A histidine in a loop of the target, a bacterial protein annotated as calpastatin, sits at a site where nonpolar side chains mix with charged ones. The binder facing it is a 71-residue, three-helix minibinder. All structures and outcomes here are computed predictions, plausible but never checked by measurement.

Target sequence: MKQNPILTNESNNGTHTDKYNLQRFLDAQSHYYEQALQEVQNGYKSSHWIWFIFPQLATLGHSYNAKYYGISGYDEAEAYLKHPVLGSRLRTITKALLTHTDMNVVNIFGGIDAMKVCSCMTLFDAVLPDDVFQEVLDKFYNGKYDKKTLDYM

Starting binder sequence: SFEEITLEDYMSFWELYQRLDDMVDAGEAGEMSEDERQFYEILRELLDNDDDDEEKFQIALQAFRRIQAQQ

Structure prediction before any mutation:
Amino acid sequence: MKQNPILTNESNNGTHTDKYNLQRFLDAQSHYYEQALQEVQNGYKSSHWIWFIFPQLATLGHSYNAKYYGISGYDEAEAYLKHPVLGSRLRTITKALLTHTDMNVVNIFGGIDAMKVCSCMTLFDAVLPDDVFQEVLDKFYNGKYDKKTLDYM
Amino acid sequence: SFEEITLEDYMSFWELYQRLDDMVDAGEAGEMSEDERQFYEILRELLDNDDDDEEKFQIALQAFRRIQAQQ
Repeated sequence: MKQNPILTNESNNGTHTDKYNLQRFLDAQSHYYEQALQEVQNGYKSSHWIWFIFPQLATLGHSYNAKYYGISGYDEAEAYLKHPVLGSRLRTITKALLTHTDMNVVNIFGGIDAMKVCSCMTLFDAVLPDDVFQEVLDKFYNGKYDKKTLDYM
Repeated sequence: SFEEITLEDYMSFWELYQRLDDMVDAGEAGEMSEDERQFYEILRELLDNDDDDEEKFQIALQAFRRIQAQQ
């Protein structure tokens, strides 16, 4: 059966080194990253960007967005964090979250998205322990991890 | 008015969802109580949404409270 050229692993900018199609995050973030950063700095998420700003394991969700922006495992999460733009953006917005004191994270992100942030922090803490991701889990999640993320890595 | 959830309860709320999702994956959905089914179905829909639906979250939270009370 012929491969569909539109669906090849070379779908973005012609680089074979983008085997995870990390370009999908760059594309989505080009329209939303600065707004997302501002909302996190202000302590209130008021628009829709959770799937591609705080990505989580693909296995945690069932919808199109959960799968399309889902991280496939440890190796993709590592590639994401090592990416000079995506890794830098994730660290910056995570540090912006850490500037808040004495806030319930549910009041920042809402009841659903606060759990997606926990899943994201757990995923990237597994890749880079003892860093800003663990600090978020300690400060905002009572040191608890998303157990399902740990189980499926 | 909407109920606020403590962080401790929020983490327990989420752990319950994960246990129920594992039951569904194992083909054991028929073992869920009526409240557990309501809780699971609402949260499954909300977790796949791009927006916060605070009204539906509160329905799930009320189901969670009923489940806690039955323990």

Suppose someone swaps in D50S. Is that a predicted upgrade for binding? Yes, an upgrade. In the loop after the binder's second helix, Asp50 hydrogen-bonds to the target's Trp51 and Asn65. Ser50 instead rests against Trp51 and hydrogen-bonds to the target's Asp113, and the binder's Asp52 no longer crowds that like charge. A neutral hydroxyl probably suits this acidic neighbor better than a carboxylate does. This mutant becomes the running best, on which further mutations are made.

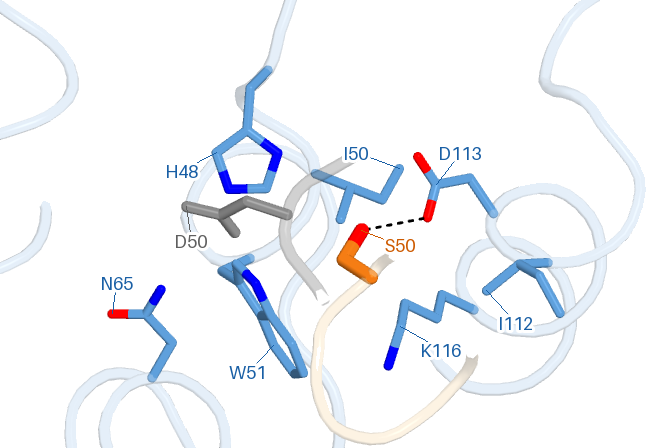
D50S, with the old side chain in gray, the new one in orange, and target residues including Trp51, Asn65 and Asp113 in blue. The close-ups each come from a single predicted structure, whose polar contacts are dashed; only those that persist from model to model count as bonds in the text.

What does L46I do to predicted affinity? It lowers it sharply. Leu46, in the binder's second helix, packs against the target's Ile112, which the new isoleucine only grazes. The two side chains are equal in size, so branching closer to the backbone is the likely problem.

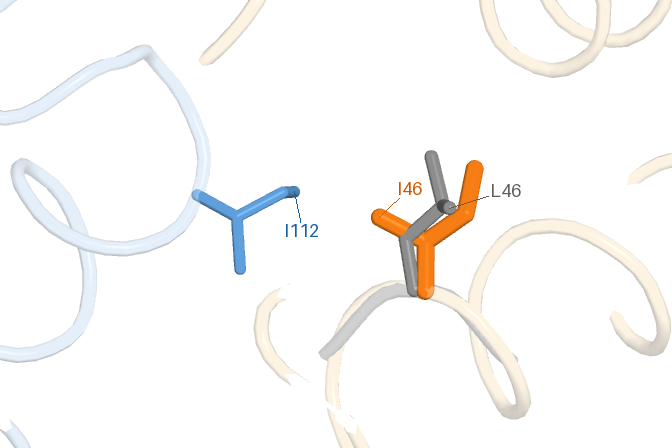
L46I beside the target's Ile112.

True or false: compared with the running best, L7N changes modelled binding very little. False; it deteriorates greatly. Leu7, in the binder's first helix, lies against the target's Phe140 and Asn142, whereas Asn7 meets the target's Asn104. A polar amide is presumably a poor substitute for leucine beside an aromatic ring.

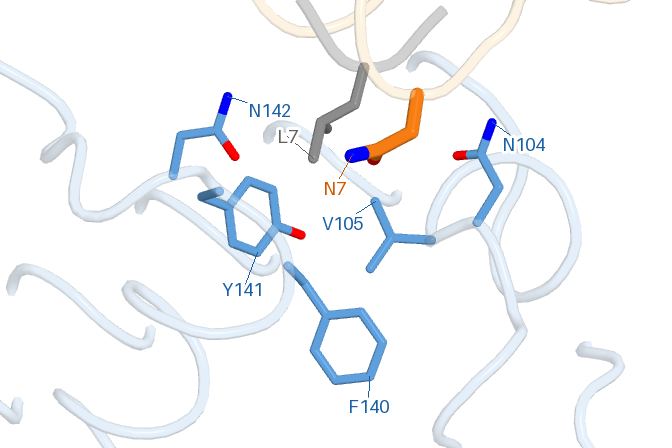
L7N with target residues Asn104, Phe140, Tyr141 and Asn142.

Is S50R expected to increase affinity? No; a decrease is expected. The binder's Arg50 leans on the target's His48 and makes a backbone hydrogen bond to it, but gives up serine's contacts with the target's Trp51 and Asp113. Despite its positive charge, it forms no salt bridge with Asp113, perhaps because it is too long.

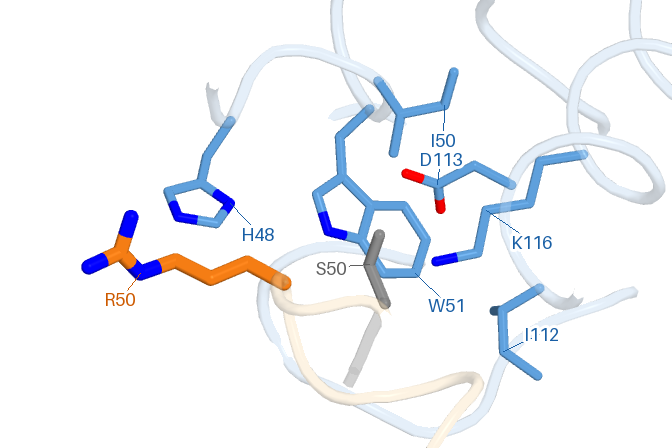
S50R near the target's His48, Trp51 and Asp113.

D48H: keep or toss, binding-wise? Toss; predicted binding is much worse. Asp48, in the binder's second helix, nestles against the target's His62 and Ser63 and hydrogen-bonds to their backbone. Histidine retains only packing against His62. The binder also loses hydrogen bonds from Leu47 and Ser50, along with Phe57's contact with the target's Ile112. A compact carboxylate, good at accepting backbone hydrogen bonds, may steady this whole region.

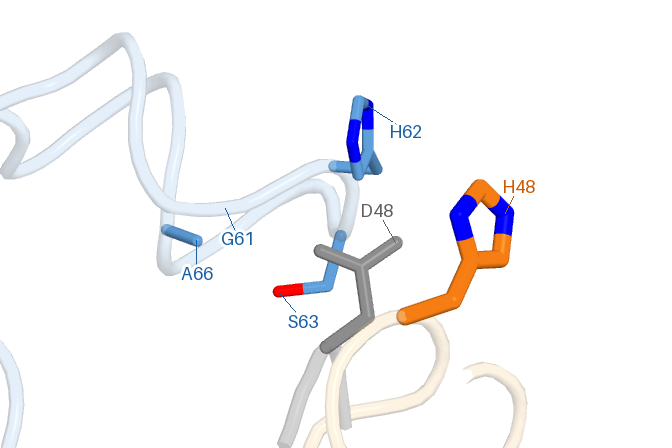
D48H by the target's Gly61, His62 and Ser63.

Is the D25I mutant a gain, a loss or neutral for predicted binding? A loss. Asp25, in the binder's first helix, forms a salt bridge with the target's Lys148. Isoleucine merely brushes that lysine and the target's Tyr152, which seems too little to repay the lost charge pair.

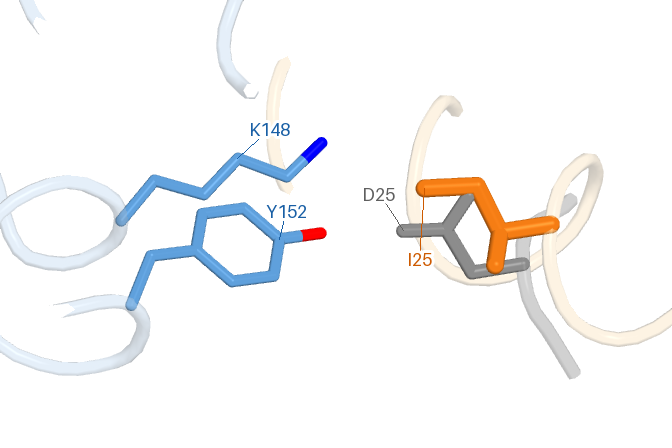
D25I with the target's Lys148 and Tyr152.

Suppose L47H goes in. Would modelled binding be upgraded? No, it is more of a wash. Leu47, in the binder's second helix, touches the target's Ile112, while its backbone hydrogen-bonds to the target's Lys116. Histidine keeps that bond and packs against Lys116 instead, apparently an even trade. The binder's Asp48 loses its bond to the backbone of the target's Ser63 at no evident cost. The running best keeps leucine.

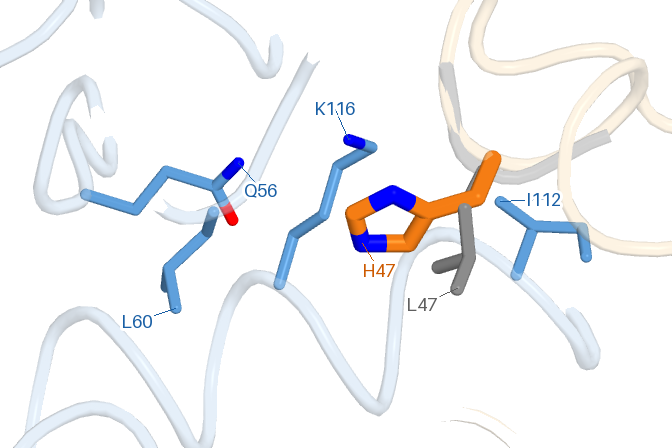
L47H among target residues Gln56, Leu60, Ile112 and Lys116.

What does L46R do to computed affinity? It lowers it steeply. The binder's Arg46 hardly reaches the target's Ile112, where leucine sits snugly, and the binder's Phe57 loses Ile112 too. The hydrogen bond from binder Ser50 to target Asp113 also goes. Since both a charged replacement and a nonpolar isomer fare badly, leucine's shape appears to matter along with its hydrophobicity.

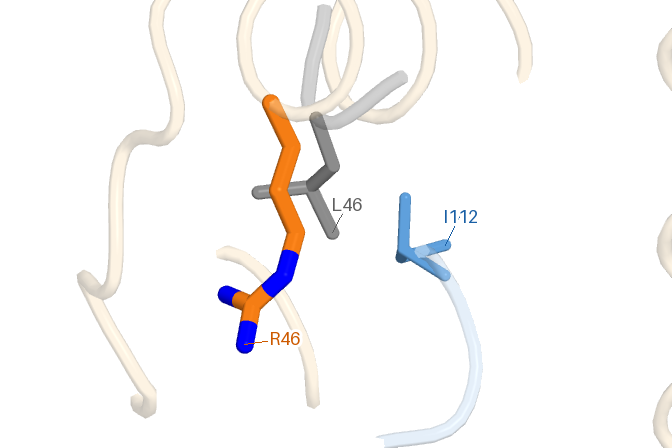
L46R next to the target's Ile112.

True or false: D48L leaves predicted binding about where it is. False; it falls a long way. Like histidine, leucine at binder position 48 touches the target's His62 but loses the hydrogen bonds to the target's His62 and Ser63. Bonds from the binder's Leu47 and Ser50 again disappear. Leucine branches much as aspartate does, which points to the missing carboxylate oxygens as the cause.

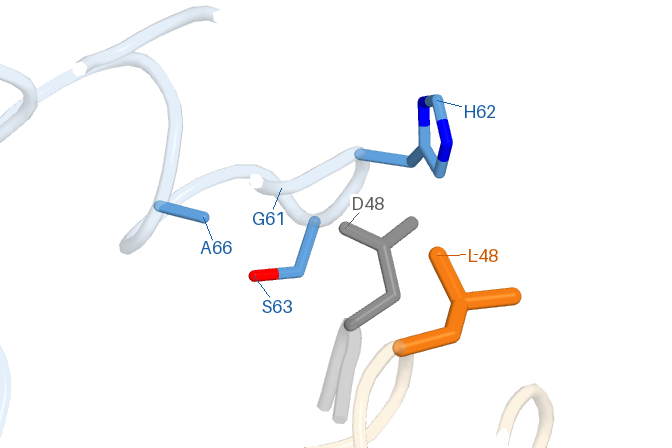
D48L facing the target's Gly61, His62 and Ser63.

Is D25N expected to raise affinity? No; a large drop is expected. Asparagine preserves the size of the binder's Asp25 but removes its charge, and the salt bridge to the target's Lys148 gives way to a glancing contact with the target's Tyr152. Charge seems to be what counts, although the contacts do not explain why asparagine costs more than isoleucine.

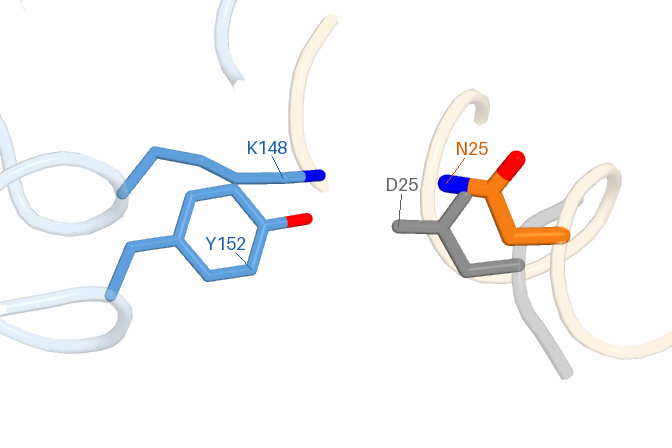
D25N alongside the target's Lys148 and Tyr152.

M11Q: keep or toss? Toss; modelled binding worsens greatly. Met11, in the binder's first helix, lies against the target's Tyr141 and Lys144. Glutamine leaves both for the target's Asn142. It is about as long as methionine, but its amide probably makes a poorer partner for the tyrosine ring.

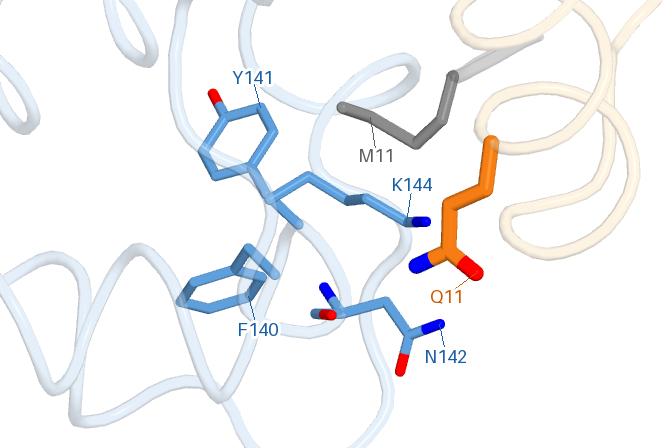
M11Q with target residues Tyr141, Asn142 and Lys144.

Which describes the predicted binding of the R44T mutant: gain, loss or neutral? Loss, and a large one. Arg44 reaches from the binder's second helix to hydrogen-bond with the target's His62. Threonine, likely too short, makes no lasting contact with the target. The binder's Asp48 and Ser50 each lose a hydrogen bond as well.

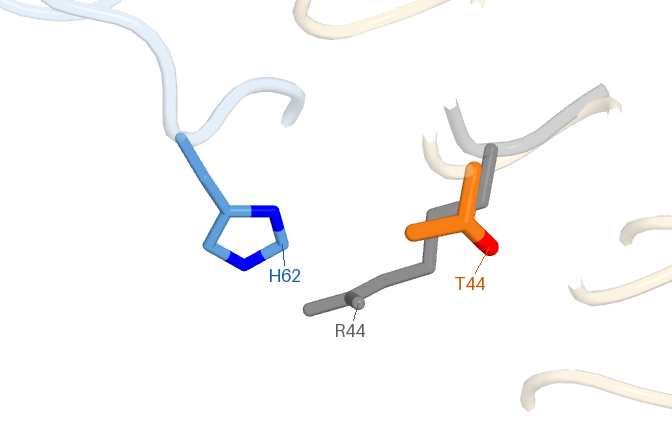
R44T and the target's His62.

Suppose someone introduces E15W. Is an upgrade in binding predicted? No, a severe downgrade. Glu15, in the binder's first helix, forms a salt bridge with the target's Lys144. Tryptophan only skims the target's Lys144, Tyr145 and Lys147, so the mutation seems to trade a charge pair for a large ring with nowhere to settle.

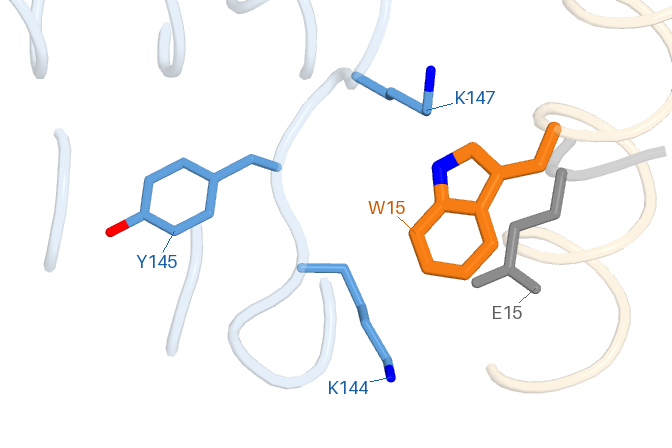
E15W near the target's Lys144, Tyr145 and Lys147.

What does W14Y do to expected affinity? It raises it. Trp14, in the binder's first helix, packs against the target's Met115. Tyrosine keeps that contact and adds a hydrogen bond to the target's Ser119, while the binder's Asp21 comes to rest on the target's His62. The benefit plausibly comes from a smaller ring that still packs and carries a hydroxyl at its tip. W14Y joins D50S in the running best.

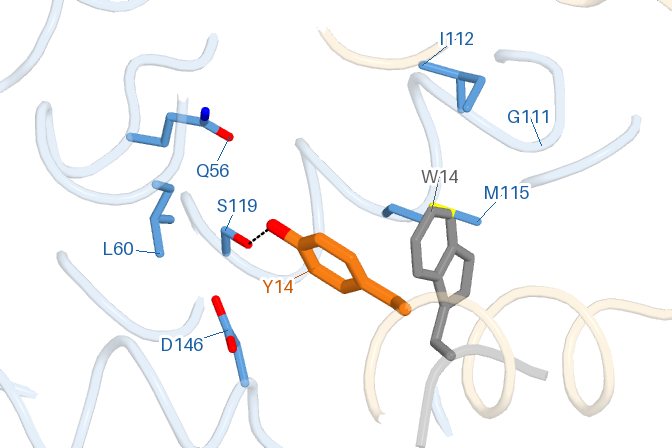
W14Y amid target residues including Ile112, Met115 and Ser119.

True or false: against the running best, L7V makes little difference to computed binding. False; it deteriorates. The binder's Leu7 now spans the target's Val105, Val106 and Tyr141. The replacement touches the target's Tyr141 and Asn142 but neither valine, and new contacts from the binder's Tyr10 do not make up the difference. Nonpolar character without leucine's reach is apparently not enough.

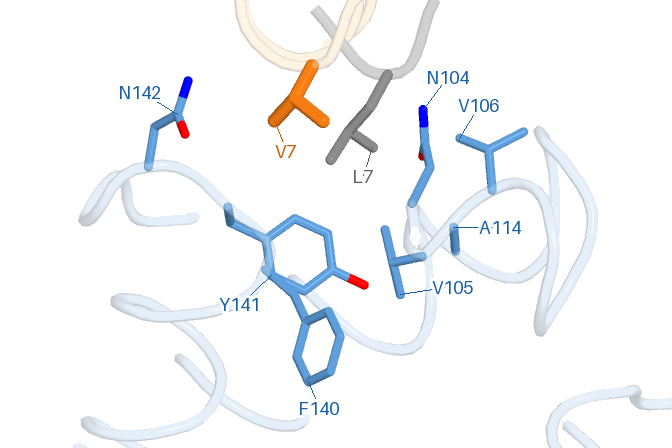
L7V with the target's Val105, Val106, Tyr141 and Asn142.

Is M11F expected to increase affinity? No; a steep decrease is expected. In the running best, the binder's Met11 fits among the target's Met115, Cys118 and Tyr141. Phenylalanine keeps only Tyr141 of these and picks up the target's Asn142, while the binder's Leu7 slips off its nonpolar partners. A rigid ring probably cannot follow the path of flexible methionine.

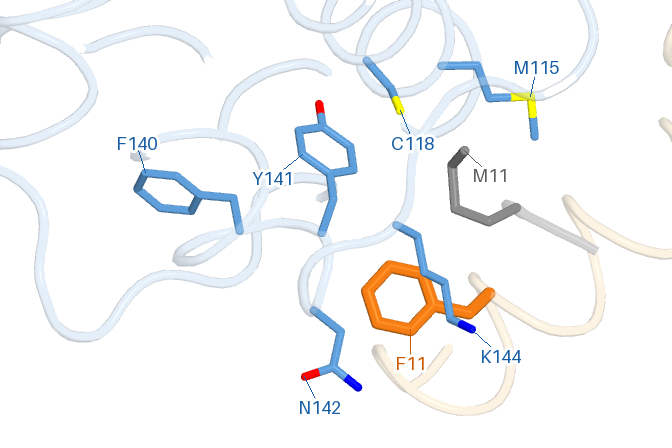
M11F among the target's Met115, Cys118, Tyr141 and Asn142.

D48H, now in a binder carrying Tyr14: keep or toss? Toss; predicted binding is again far worse. The binder's Asp48 packs against the target's His62 and Ser63, whereas histidine packs only against His62, with a bond between its backbone and that of Ser63. The binder shifts on the target, and its Leu7 leaves the target's Val105, Val106 and Tyr141. The ring seems hard to accommodate without disturbing distant contacts.

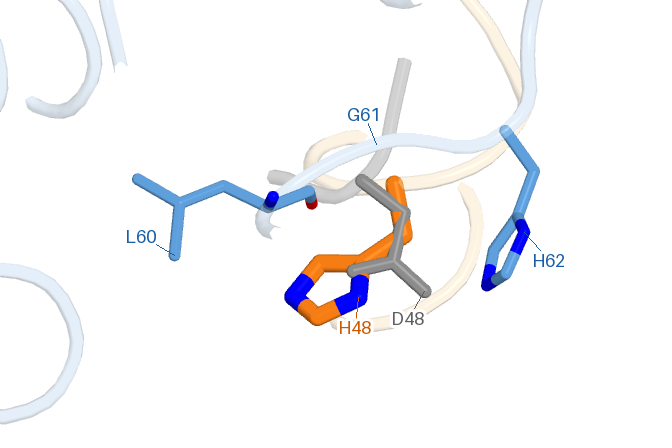
D48H by the target's Leu60, Gly61 and His62, with the old binder laid onto the new pose.

The best design overall is D50S+W14Y, which is predicted to bind far better than the starting binder and has a confidently modelled interface.

Final binder sequence: SFEEITLEDYMSFYELYQRLDDMVDAGEAGEMSEDERQFYEILRELLDNSDDDEEKFQIALQAFRRIQAQQ

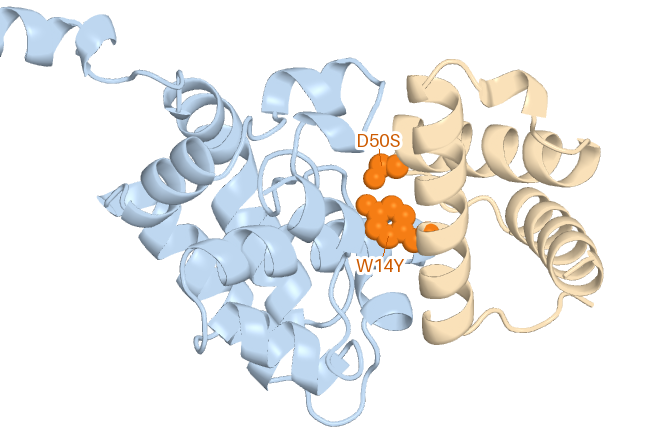
The whole final complex, with the target in pale blue, the binder in pale orange, and the side chains changed by D50S+W14Y as orange spheres.

For this target, the predictions favor nonpolar side chains of closely matched shape. The binder's Leu7 and Met11 cover the target's Val105, Val106, Met115, Cys118 and Tyr141, and its Leu46 meets the target's Ile112. Polar, beta-branched or bulkier replacements fare worse wherever they are tried at these positions. Binder position 47, which hydrogen-bonds through its backbone, accepts either leucine or histidine. The binder's Tyr10, Gln18, Asp21, Asp22, Asp52 and Phe57 also line the interface, though no mutation tests them.

Among polar contacts, the predictions favor tyrosine at binder position 14 for the target's Ser119, and a small, neutral serine at position 50 beside the target's Trp51 and Asp113. The target's His62 loop is best served by the binder's long Arg44 and compact Asp48, and the target's Lys144 and Lys148 by acids at binder positions 15 and 25. The changes to avoid are removing those negative charges, shortening Arg44, and putting larger side chains at positions 48 and 50.